The target was KhpA, an RNA-binding protein from Clostridia; the sequence used may represent a single domain. The site spanned a helical face, the neighboring strands and nearby loops.

Target sequence: MKELLKTVVKPLLHHPEELQIEESREGKKIKLEVKVDPDDMGRIIGKGGKRANAIRSVMKAKGTIDGVRIIVDIVE

Starting antibody Fv: VH: EVQLVQSGAEVKKPGESLKISCKGSGYTFTYYYMGWVRQMPGKGLEWMGIISPADSDTRYSPSFQGQVTISADKSITTAYLQWSSLKASDTAMYYCARGLQYDDPSAFGLWGQGTLVTVSS VL: DIVMTQTPLSSPVTLGQPASISCRSSQSLVGPNGTNYLSWLQQRPGQPPRLLIYEASFRASGVPDRFSGSGAGTDFTLKISRVEAEDVGVYYCMQRHQLPFTFGGGTKVEIK

Folding the sequences together gives this model.
Amino acid sequence: MKELLKTVVKPLLHHPEELQIEESREGKKIKLEVKVDPDDMGRIIGKGGKRANAIRSVMKAKGTIDGVRIIVDIVE
Amino acid sequence: EVQLVQSGAEVKKPGESLKISCKGSGYTFTYYYMGWVRQMPGKGLEWMGIISPADSDTRYSPSFQGQVTISADKSITTAYLQWSSLKASDTAMYYCARGLQYDDPSAFGLWGQGTLVTVSS
Amino acid sequence: DIVMTQTPLSSPVTLGQPASISCRSSQSLVGPNGTNYLSWLQQRPGQPPRLLIYEASFRASGVPDRFSGSGAGTDFTLKISRVEAEDVGVYYCMQRHQLPFTFGGGTKVEIK
């Protein structure tokens, strides 16, 4: 899950080296906390949150296929 | 440090106006919407409305539509809750709470300390 | 409006014993992606609310694992596996499936 999220997010970033993803698991529940360089926050969120919501939808769809529940939390 | 700091307690008379504030700090104010929640003395929580400070898009609970005004000033990272004419029934604790978007899993994960408003003759 | 009904109103509990709080919604809280838009909040005496659980079952950062959420659709449960003194307070469920957002009436947890 972490590697898929990196693949989805990295192309959007000016500073992909600053990308941090922390994964925590509890059974079939997975939380991914995403931090990016402050300069990249506007790009990853997008206007009206549309880009963040698209990222979350892709990850939730993958989670459904794999039989797990996924949360993507974008943090500053 | 990421925080929401609300204006201090208010003691008012019926018919007076009031504007209370919620200052966000330690984060990018325009990336998050701000909600307002009322708690009457000894009672539960009531959602009043939300605002997106980036474009001032504001949504009210039907129970509070026309009763209060929610606004924001992004230049000073502050959201406001305002009454034009207070009533005794407005006596309550008022909280601001931050959320990213409707689908944000951490929505209402950050709360202000509350502003007690007392309206009495 | 979605009505949120909590039971019990009050839950006196012996220290170290479990507590269970129920929340029922008048409509399904399932969104188009299968997510249950149900949160649990804790309000300790004299403090603002604190997010405990979101999306029915995910713990917020810093919330101890003795708190767990379960359920789907219209029926949800918050459990505290072993109640500690610091768990005293009022617990609220909240839906954000549709506007207006609405809360349950609250459940007071106290030590007997």
């Amino acid at each position: 899950m972490k590697e898929l999220l990196k693949t989805v997010v990295k192309p959007l970033l000016h500073h992909p080296e600053e990308l941090q993803i922390e994964e925590s698991r509890e059974g079939k529940k997975i939380k991914l906390e995403v931090k990016v360089d402050p300069d990249d926050m506007g790009r990853i969120i997008g206007k009206g949150g549309k880009r963040a919501n698209a990222i979350r939808s892709v990850m939730k769809a993958k989670g459904t296929i794999d039989g797990v529940r996924i949360i993507v939390d974008i943090v500053e | 440090e990421v925080q929401l700091v609300q204006s201090g307690a208010e003691v008012k008379k019926p018919g007076e106006s009031l504007k209370i504030s919620c200052k966000g700090s330690g984060y990018t104010f325009t990336y998050y919407y701000m909600g307002w929640v009322r708690q009457m003395p000894g009672k539960g929580l009531e959602w009043m409305g939300i605002i997106s400070p980036a474009d001032s898009d504001t949504r009210y609970s039907p129970s509070f539509q026309g009763q209060v005004t929610i606004s924001a000033d992004k230049s000073i990272t502050t959201a406001y809750l305002q009454w034009s004419s207070l009533k005794a029934s407005d006596t309550a604790m008022y909280y601001c709470a931050r959320g990213l978007q409707y689908d944000d899993p951490s929505a209402f994960g950050l709360w202000g300390q509350g502003t007690l408003v007392t309206v009495s003759s | 409006d979605i009505v949120m009904t909590q039971t019990p109103l009050s839950s006196p509990v012996t220290l170290g014993q479990p507590a269970s709080i129920s929340c029922r919604s008048s409509q399904s809280l399932v969104g188009p992606n299968g997510t249950n838009y149900l949160s649990w909040l804790q309000q300790r005496p004299g403090q603002p609310p604190r997010l405990l659980i979101y999306e029915a079952s995910f713990r917020a950062s810093g919330v101890p694992d003795r708190f767990s959420g379960s359920g789907a659709g219209t029926d949800f449960t918050l459990k505290i596996s072993r109640v500690e003194a610091e768990d005293v307070g009022v617990y609220y469920c909240m839906q954000r499936h549709q506007l207006p957002f609405t809360f349950g009436g609250g459940t007071k947890v106290e030590i007997k």

Nothing here was measured in the laboratory: all structures and binding effects were computational predictions. Numbering runs sequentially along each chain, without an antibody numbering scheme. Binder residues are labelled heavy or light, and all others belong to the target.

## Step 1: light F58->Y

Light F58, in CDR-L2, lay against K29, R69 and I71. Let's talk about making it tyrosine: this hurt predicted binding relative to the start. No reliable pose emerged, so it was only a guess that the added hydroxyl fitted this patch poorly. The mutation was dropped.

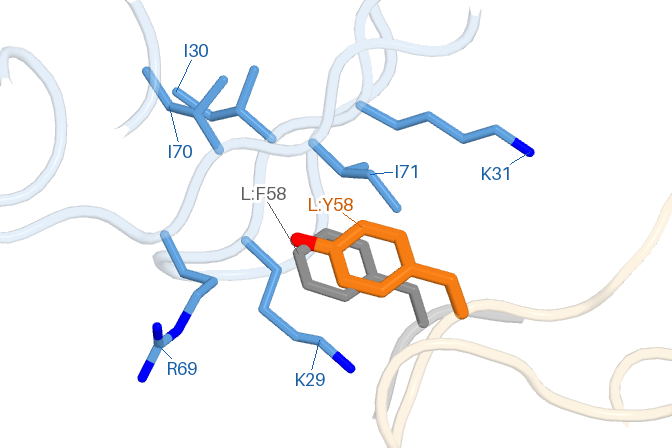
Light F58->Y near target K29, R69 and I71, with the old side chain gray, the new one orange and target residues blue. Dashes in these pictures mark polar contacts in a single prediction; the discussion ignores those that don't recur across predictions.

## Step 2: light S61->G

Light S61, also in CDR-L2, only grazed K31. There was reason to expect that glycine made binding neither stronger nor weaker. It formed no lasting contact, suggesting that the serine contributed little. The starting design stayed in place.

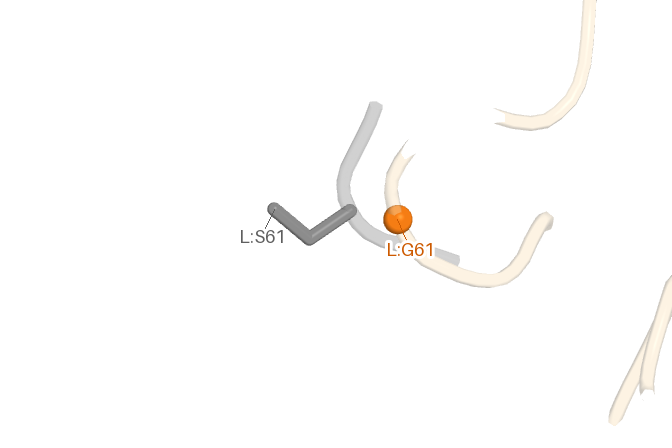
Light S61->G, with no target residue near enough to be drawn.

## Step 3: heavy T28->N + light F58->V

Heavy T28, in CDR-H1, hydrogen-bonded to E76 through both backbone and side chain, while light F58 covered K29, R69 and I71. With asparagine and valine in their places, predicted binding deteriorated versus the best design so far. The variant could not be placed confidently and was set aside. Valine may have been too small to replace the ring, but the two mutations' effects could not be separated.

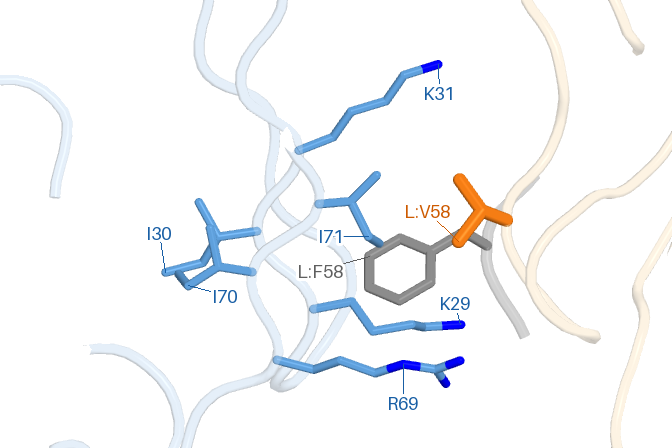
Light F58->V beside target K29, R69 and I71.

## Step 4: heavy Q101->H

Heavy Q101, in CDR-H3, brushed G48, G49 and N53. What histidine did to predicted binding was leave it about as it was.

The new ring rested against D73 and hydrogen-bonded to it. Heavy Y102 gained contact with I45 and heavy D103 with G49, while heavy D104 no longer sat close to the like-charged D73. However, heavy Y31 lost its packing against G42, as did heavy P105 against R56. Gains and losses plausibly cancelled, and glutamine was retained.

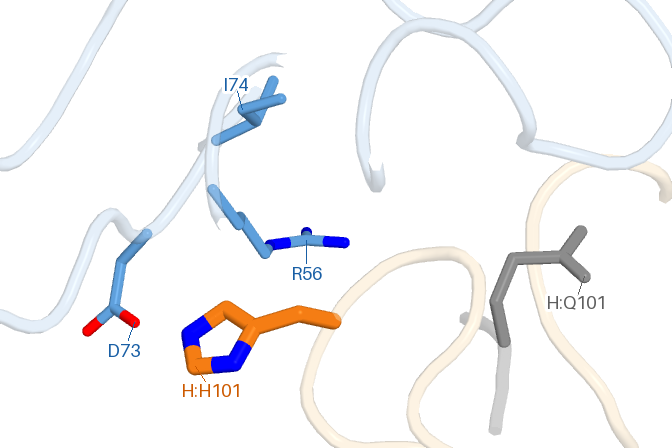
Heavy Q101->H near target R56, D73 and I74, with the old binder laid onto the new pose.

## Step 5: light F58->R

Arginine replaced the light F58 ring that met K29, R69 and I71. Probably, by the prediction, this left the antibody binding far less tightly. There was no trustworthy pose to inspect, but a positive charge beside K29 and R69 would likely be repelled, on top of the loss of aromatic packing. Phenylalanine stayed.

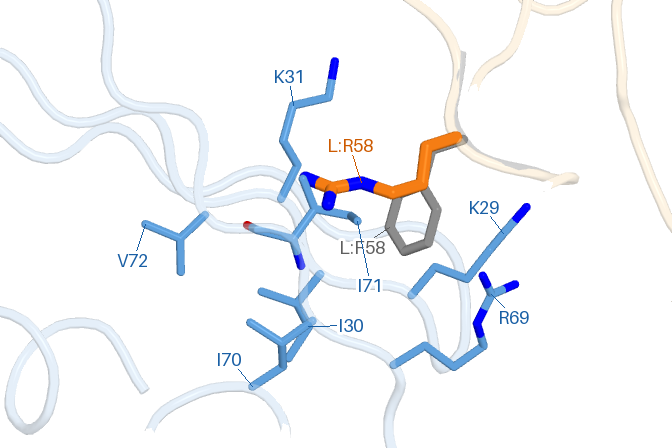
Light F58->R laid onto the earlier design's pose, near target K29, K31, R69 and I71.

## Step 6: heavy T28->R

Heavy T28, with its hydrogen bonds to E76, became arginine. In this variant, the modelled interaction with the target was roughly preserved. Arginine only skimmed P38 and E76 and formed no salt bridge, so the original bonds appeared dispensable, or perhaps loose charge attraction made up for them. The mutation was not kept.

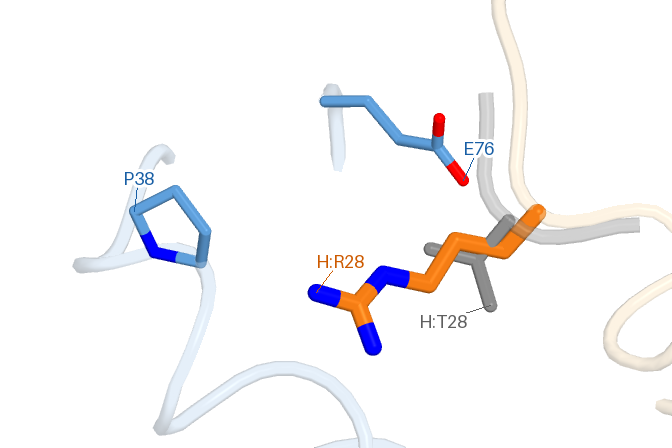
Heavy T28->R beside target P38 and E76.

## Step 7: heavy Y32->N + heavy Y33->W

In CDR-H1, heavy Y32 leaned on E76, and heavy Y33 had no consistent partner. Let's talk about replacing them with asparagine and tryptophan: the pair helped predicted binding and gave the best design so far.

Heavy N32 made no stable contact, and heavy W33 just reached G48, but the pose shifted. Heavy Y102 settled against M41, I45 and I74, and heavy D104 was no longer close to D73, while light Y54 and light R59 lost hydrogen bonds to K31. The benefit may thus have been indirect, through more nonpolar burial and less repulsion. Neither mutation could be credited alone.

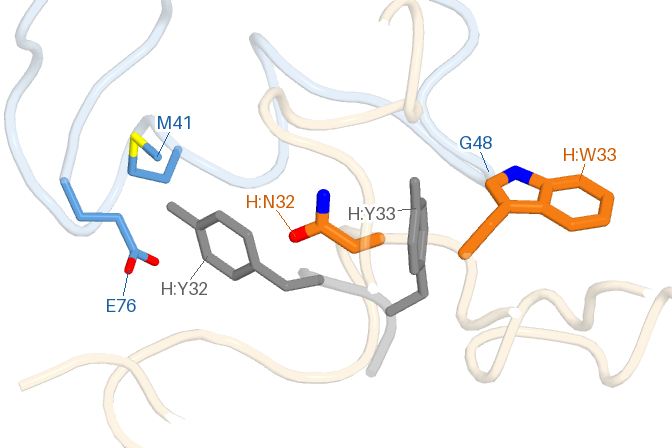
Heavy Y32->N + heavy Y33->W with target M41, G48 and E76.

## Step 8: heavy Y102->I

Heavy Y102, in CDR-H3, now touched M41, I45, I74 and E76, with a backbone hydrogen bond to R56. There was reason to expect that isoleucine made binding stronger, and it was carried forward.

Heavy I102 nestled against I45 and V75 and kept the bond to R56. Next door, heavy D103 traded contact with N53 for a hydrogen bond to the G49 backbone. A compact, branched hydrocarbon probably suited this aliphatic surface better than tyrosine, even though it touched fewer residues.

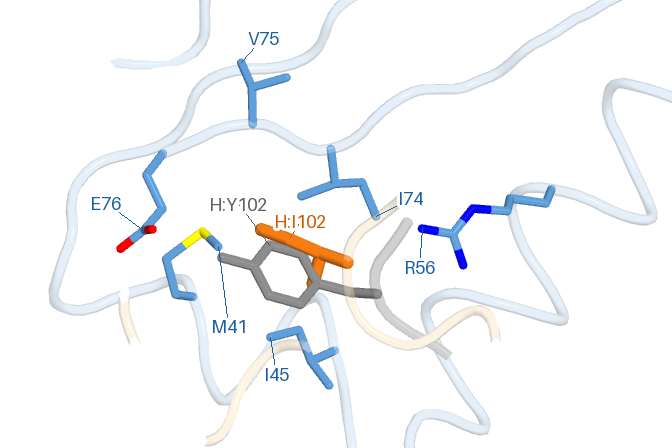
Heavy Y102->I among target M41, I45, R56 and V75.

## Step 9: heavy D103->G

Heavy D103 sat against I45 and G49 and hydrogen-bonded to the G49 backbone. With glycine there, computed binding improved greatly over the best design so far, and the mutation was kept.

The backbone of heavy G103 bonded to N53. Heavy W33 now pressed against G48 and hydrogen-bonded to its backbone, and light N33 gained a hydrogen bond to target S57. Aspartate is costly to remove from water, whereas glycine takes little room and allows unusual backbone angles. Either difference could have helped the surrounding loops seat more closely.

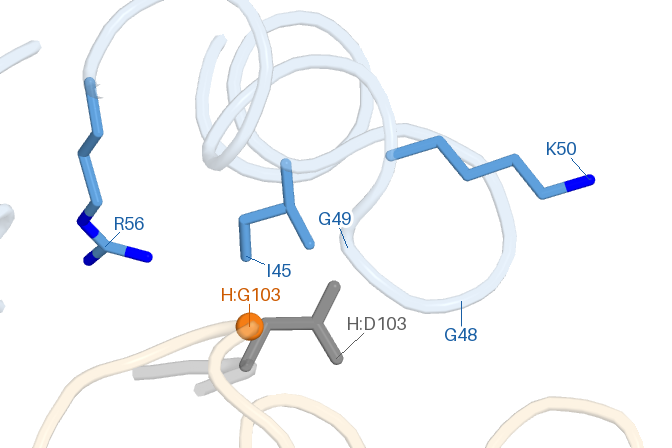
Heavy D103->G near target I45, G48, G49 and R56.

## Step 10: light R59->L

Light R59, in CDR-L2, formed a salt bridge with E26. What leucine did to modelled binding was leave it essentially unchanged. It found no steady partner, so the bridge seemed worth little, as is common when water competes for the charges. Arginine remained.

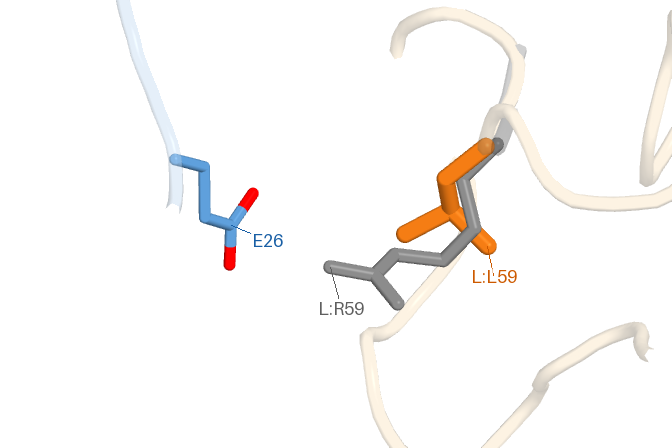
Light R59->L beside target E26.

## Step 11: light T35->E

Light T35, in CDR-L1, made only glancing contact with K60 and R69. Glutamate was predicted to leave the antibody binding less tightly and was rejected. It merely brushed K60, with no salt bridge despite the opposite charges. The contacts did not clearly explain the loss.

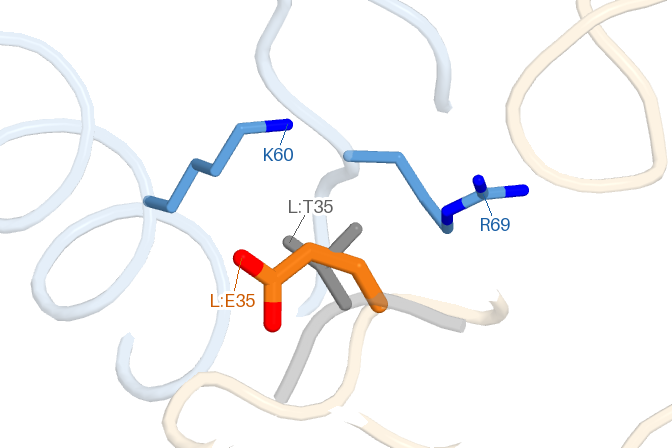
Light T35->E near target K60 and R69.

## Step 12: light R59->Y

Tyrosine next replaced light R59, the salt-bridge partner of E26. In this variant, the predicted strength of the interaction was about preserved. The ring made only faint contact with K31, again suggesting that the bridge was optional. The best design so far was unchanged.

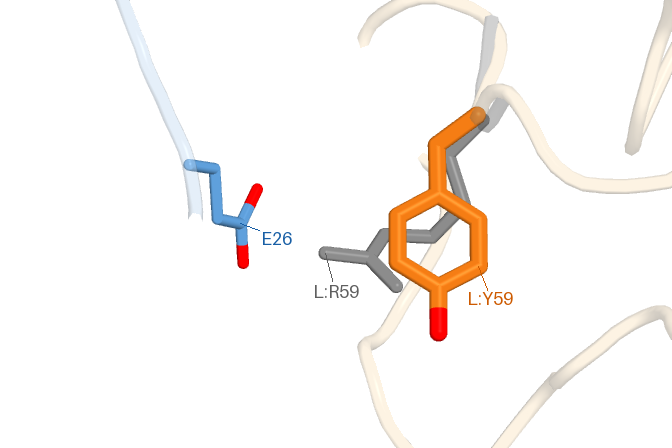
Light R59->Y beside target E26.

## Step 13: light T35->L

Light T35 still sat at the fringe of K60 and R69. Let's talk about leucine here: it hurt computed binding and was not kept. Leucine did pack against both residues, but light N33 lost its hydrogen bond to target S57 and its contact with A61. Taken with the glutamate result, this suggested that the short threonine suited the loop better than longer side chains.

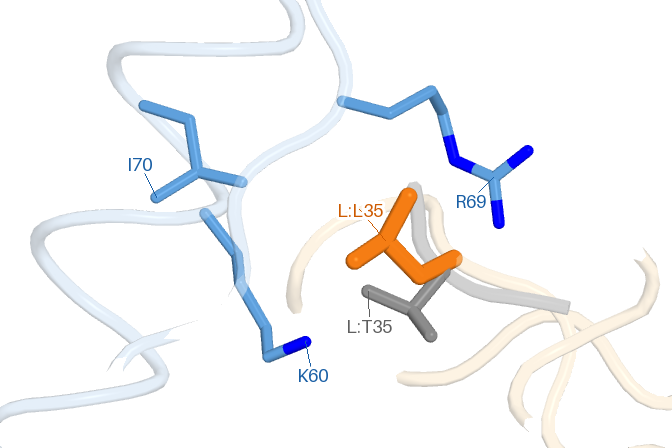
Light T35->L near target K60, R69 and I70.

## Step 14: light T35->D + light F58->K

Light T35 grazed K60 and R69, while light F58 now lay across K29, K31, R69 and I71. There was reason to expect that aspartate and lysine together made binding much weaker. No dependable pose was found, and both were discarded. Lysine may have been repelled by the basic patch, as proposed for arginine, although aspartate could have shared the blame.

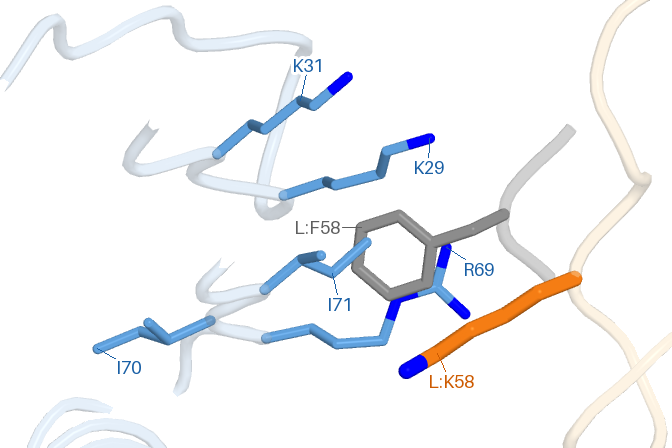
Light F58->K among target K29, K31, R69 and I71.

## Step 15: heavy G103->A + light F58->Y

Heavy G103 bonded to N53 through its backbone, and light F58 covered K29, K31, R69 and I71. With alanine and tyrosine substituted, predicted binding deteriorated versus the best design so far, so neither was retained.

Alanine kept the N53 bond. Tyrosine lost K31 but added a hydrogen bond to the R69 backbone. Meanwhile, heavy W33 lost both its packing and its bond with G48. The added methyl may have disturbed that fit, but light F58->Y had already fared worse alone, so the cause remained uncertain.

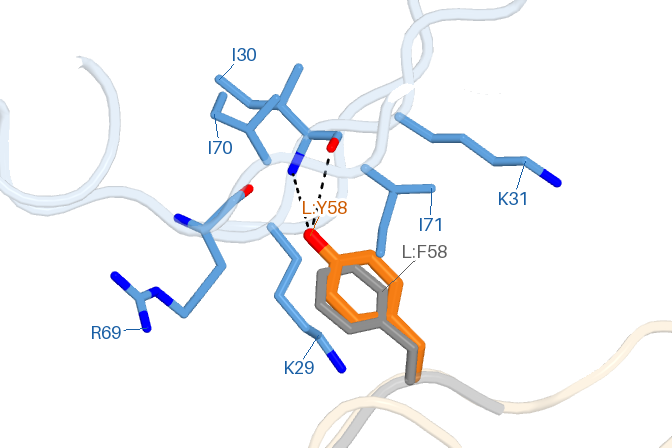
Light F58->Y near target K29, K31, R69 and I71.

## The final design and the target's preferences

The best design overall carried heavy Y32->N + heavy Y33->W + heavy Y102->I + heavy D103->G. It was predicted to bind far better than the start, with a confidently modelled interface.

Final sequences: VH: EVQLVQSGAEVKKPGESLKISCKGSGYTFTYNWMGWVRQMPGKGLEWMGIISPADSDTRYSPSFQGQVTISADKSITTAYLQWSSLKASDTAMYYCARGLQIGDPSAFGLWGQGTLVTVSS VL: DIVMTQTPLSSPVTLGQPASISCRSSQSLVGPNGTNYLSWLQQRPGQPPRLLIYEASFRASGVPDRFSGSGAGTDFTLKISRVEAEDVGVYYCMQRHQLPFTFGGGTKVEIK

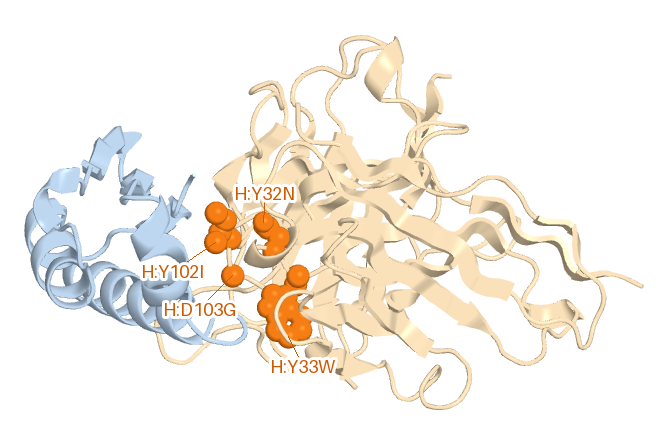
The whole final complex, with the target pale blue, the binder pale orange and side chains that differ from the start as orange spheres.

On the heavy chain, the predictions favored a compact hydrophobic residue at 102 against I45 and V75, and glycine at 103, with backbone bonds to R56 and N53 respectively. They also favored heavy W33 against G48, tested only together with heavy N32. Heavy Y31 supplied aromatic packing against M41 and I45.

On the light chain, they favored phenylalanine at 58, over I71 and its basic neighbors, and threonine at 35. Light N33 bonded to target S57 and T64, light Y54 met I71, and light E55 paired with K60, though none of these was varied. Heavy 28 and 101 and light 59 and 61 tolerated the replacements tried.

The predictions argued most strongly against positive charge at light 58, and also against tyrosine there, longer side chains at light 35 and aspartate at heavy 103.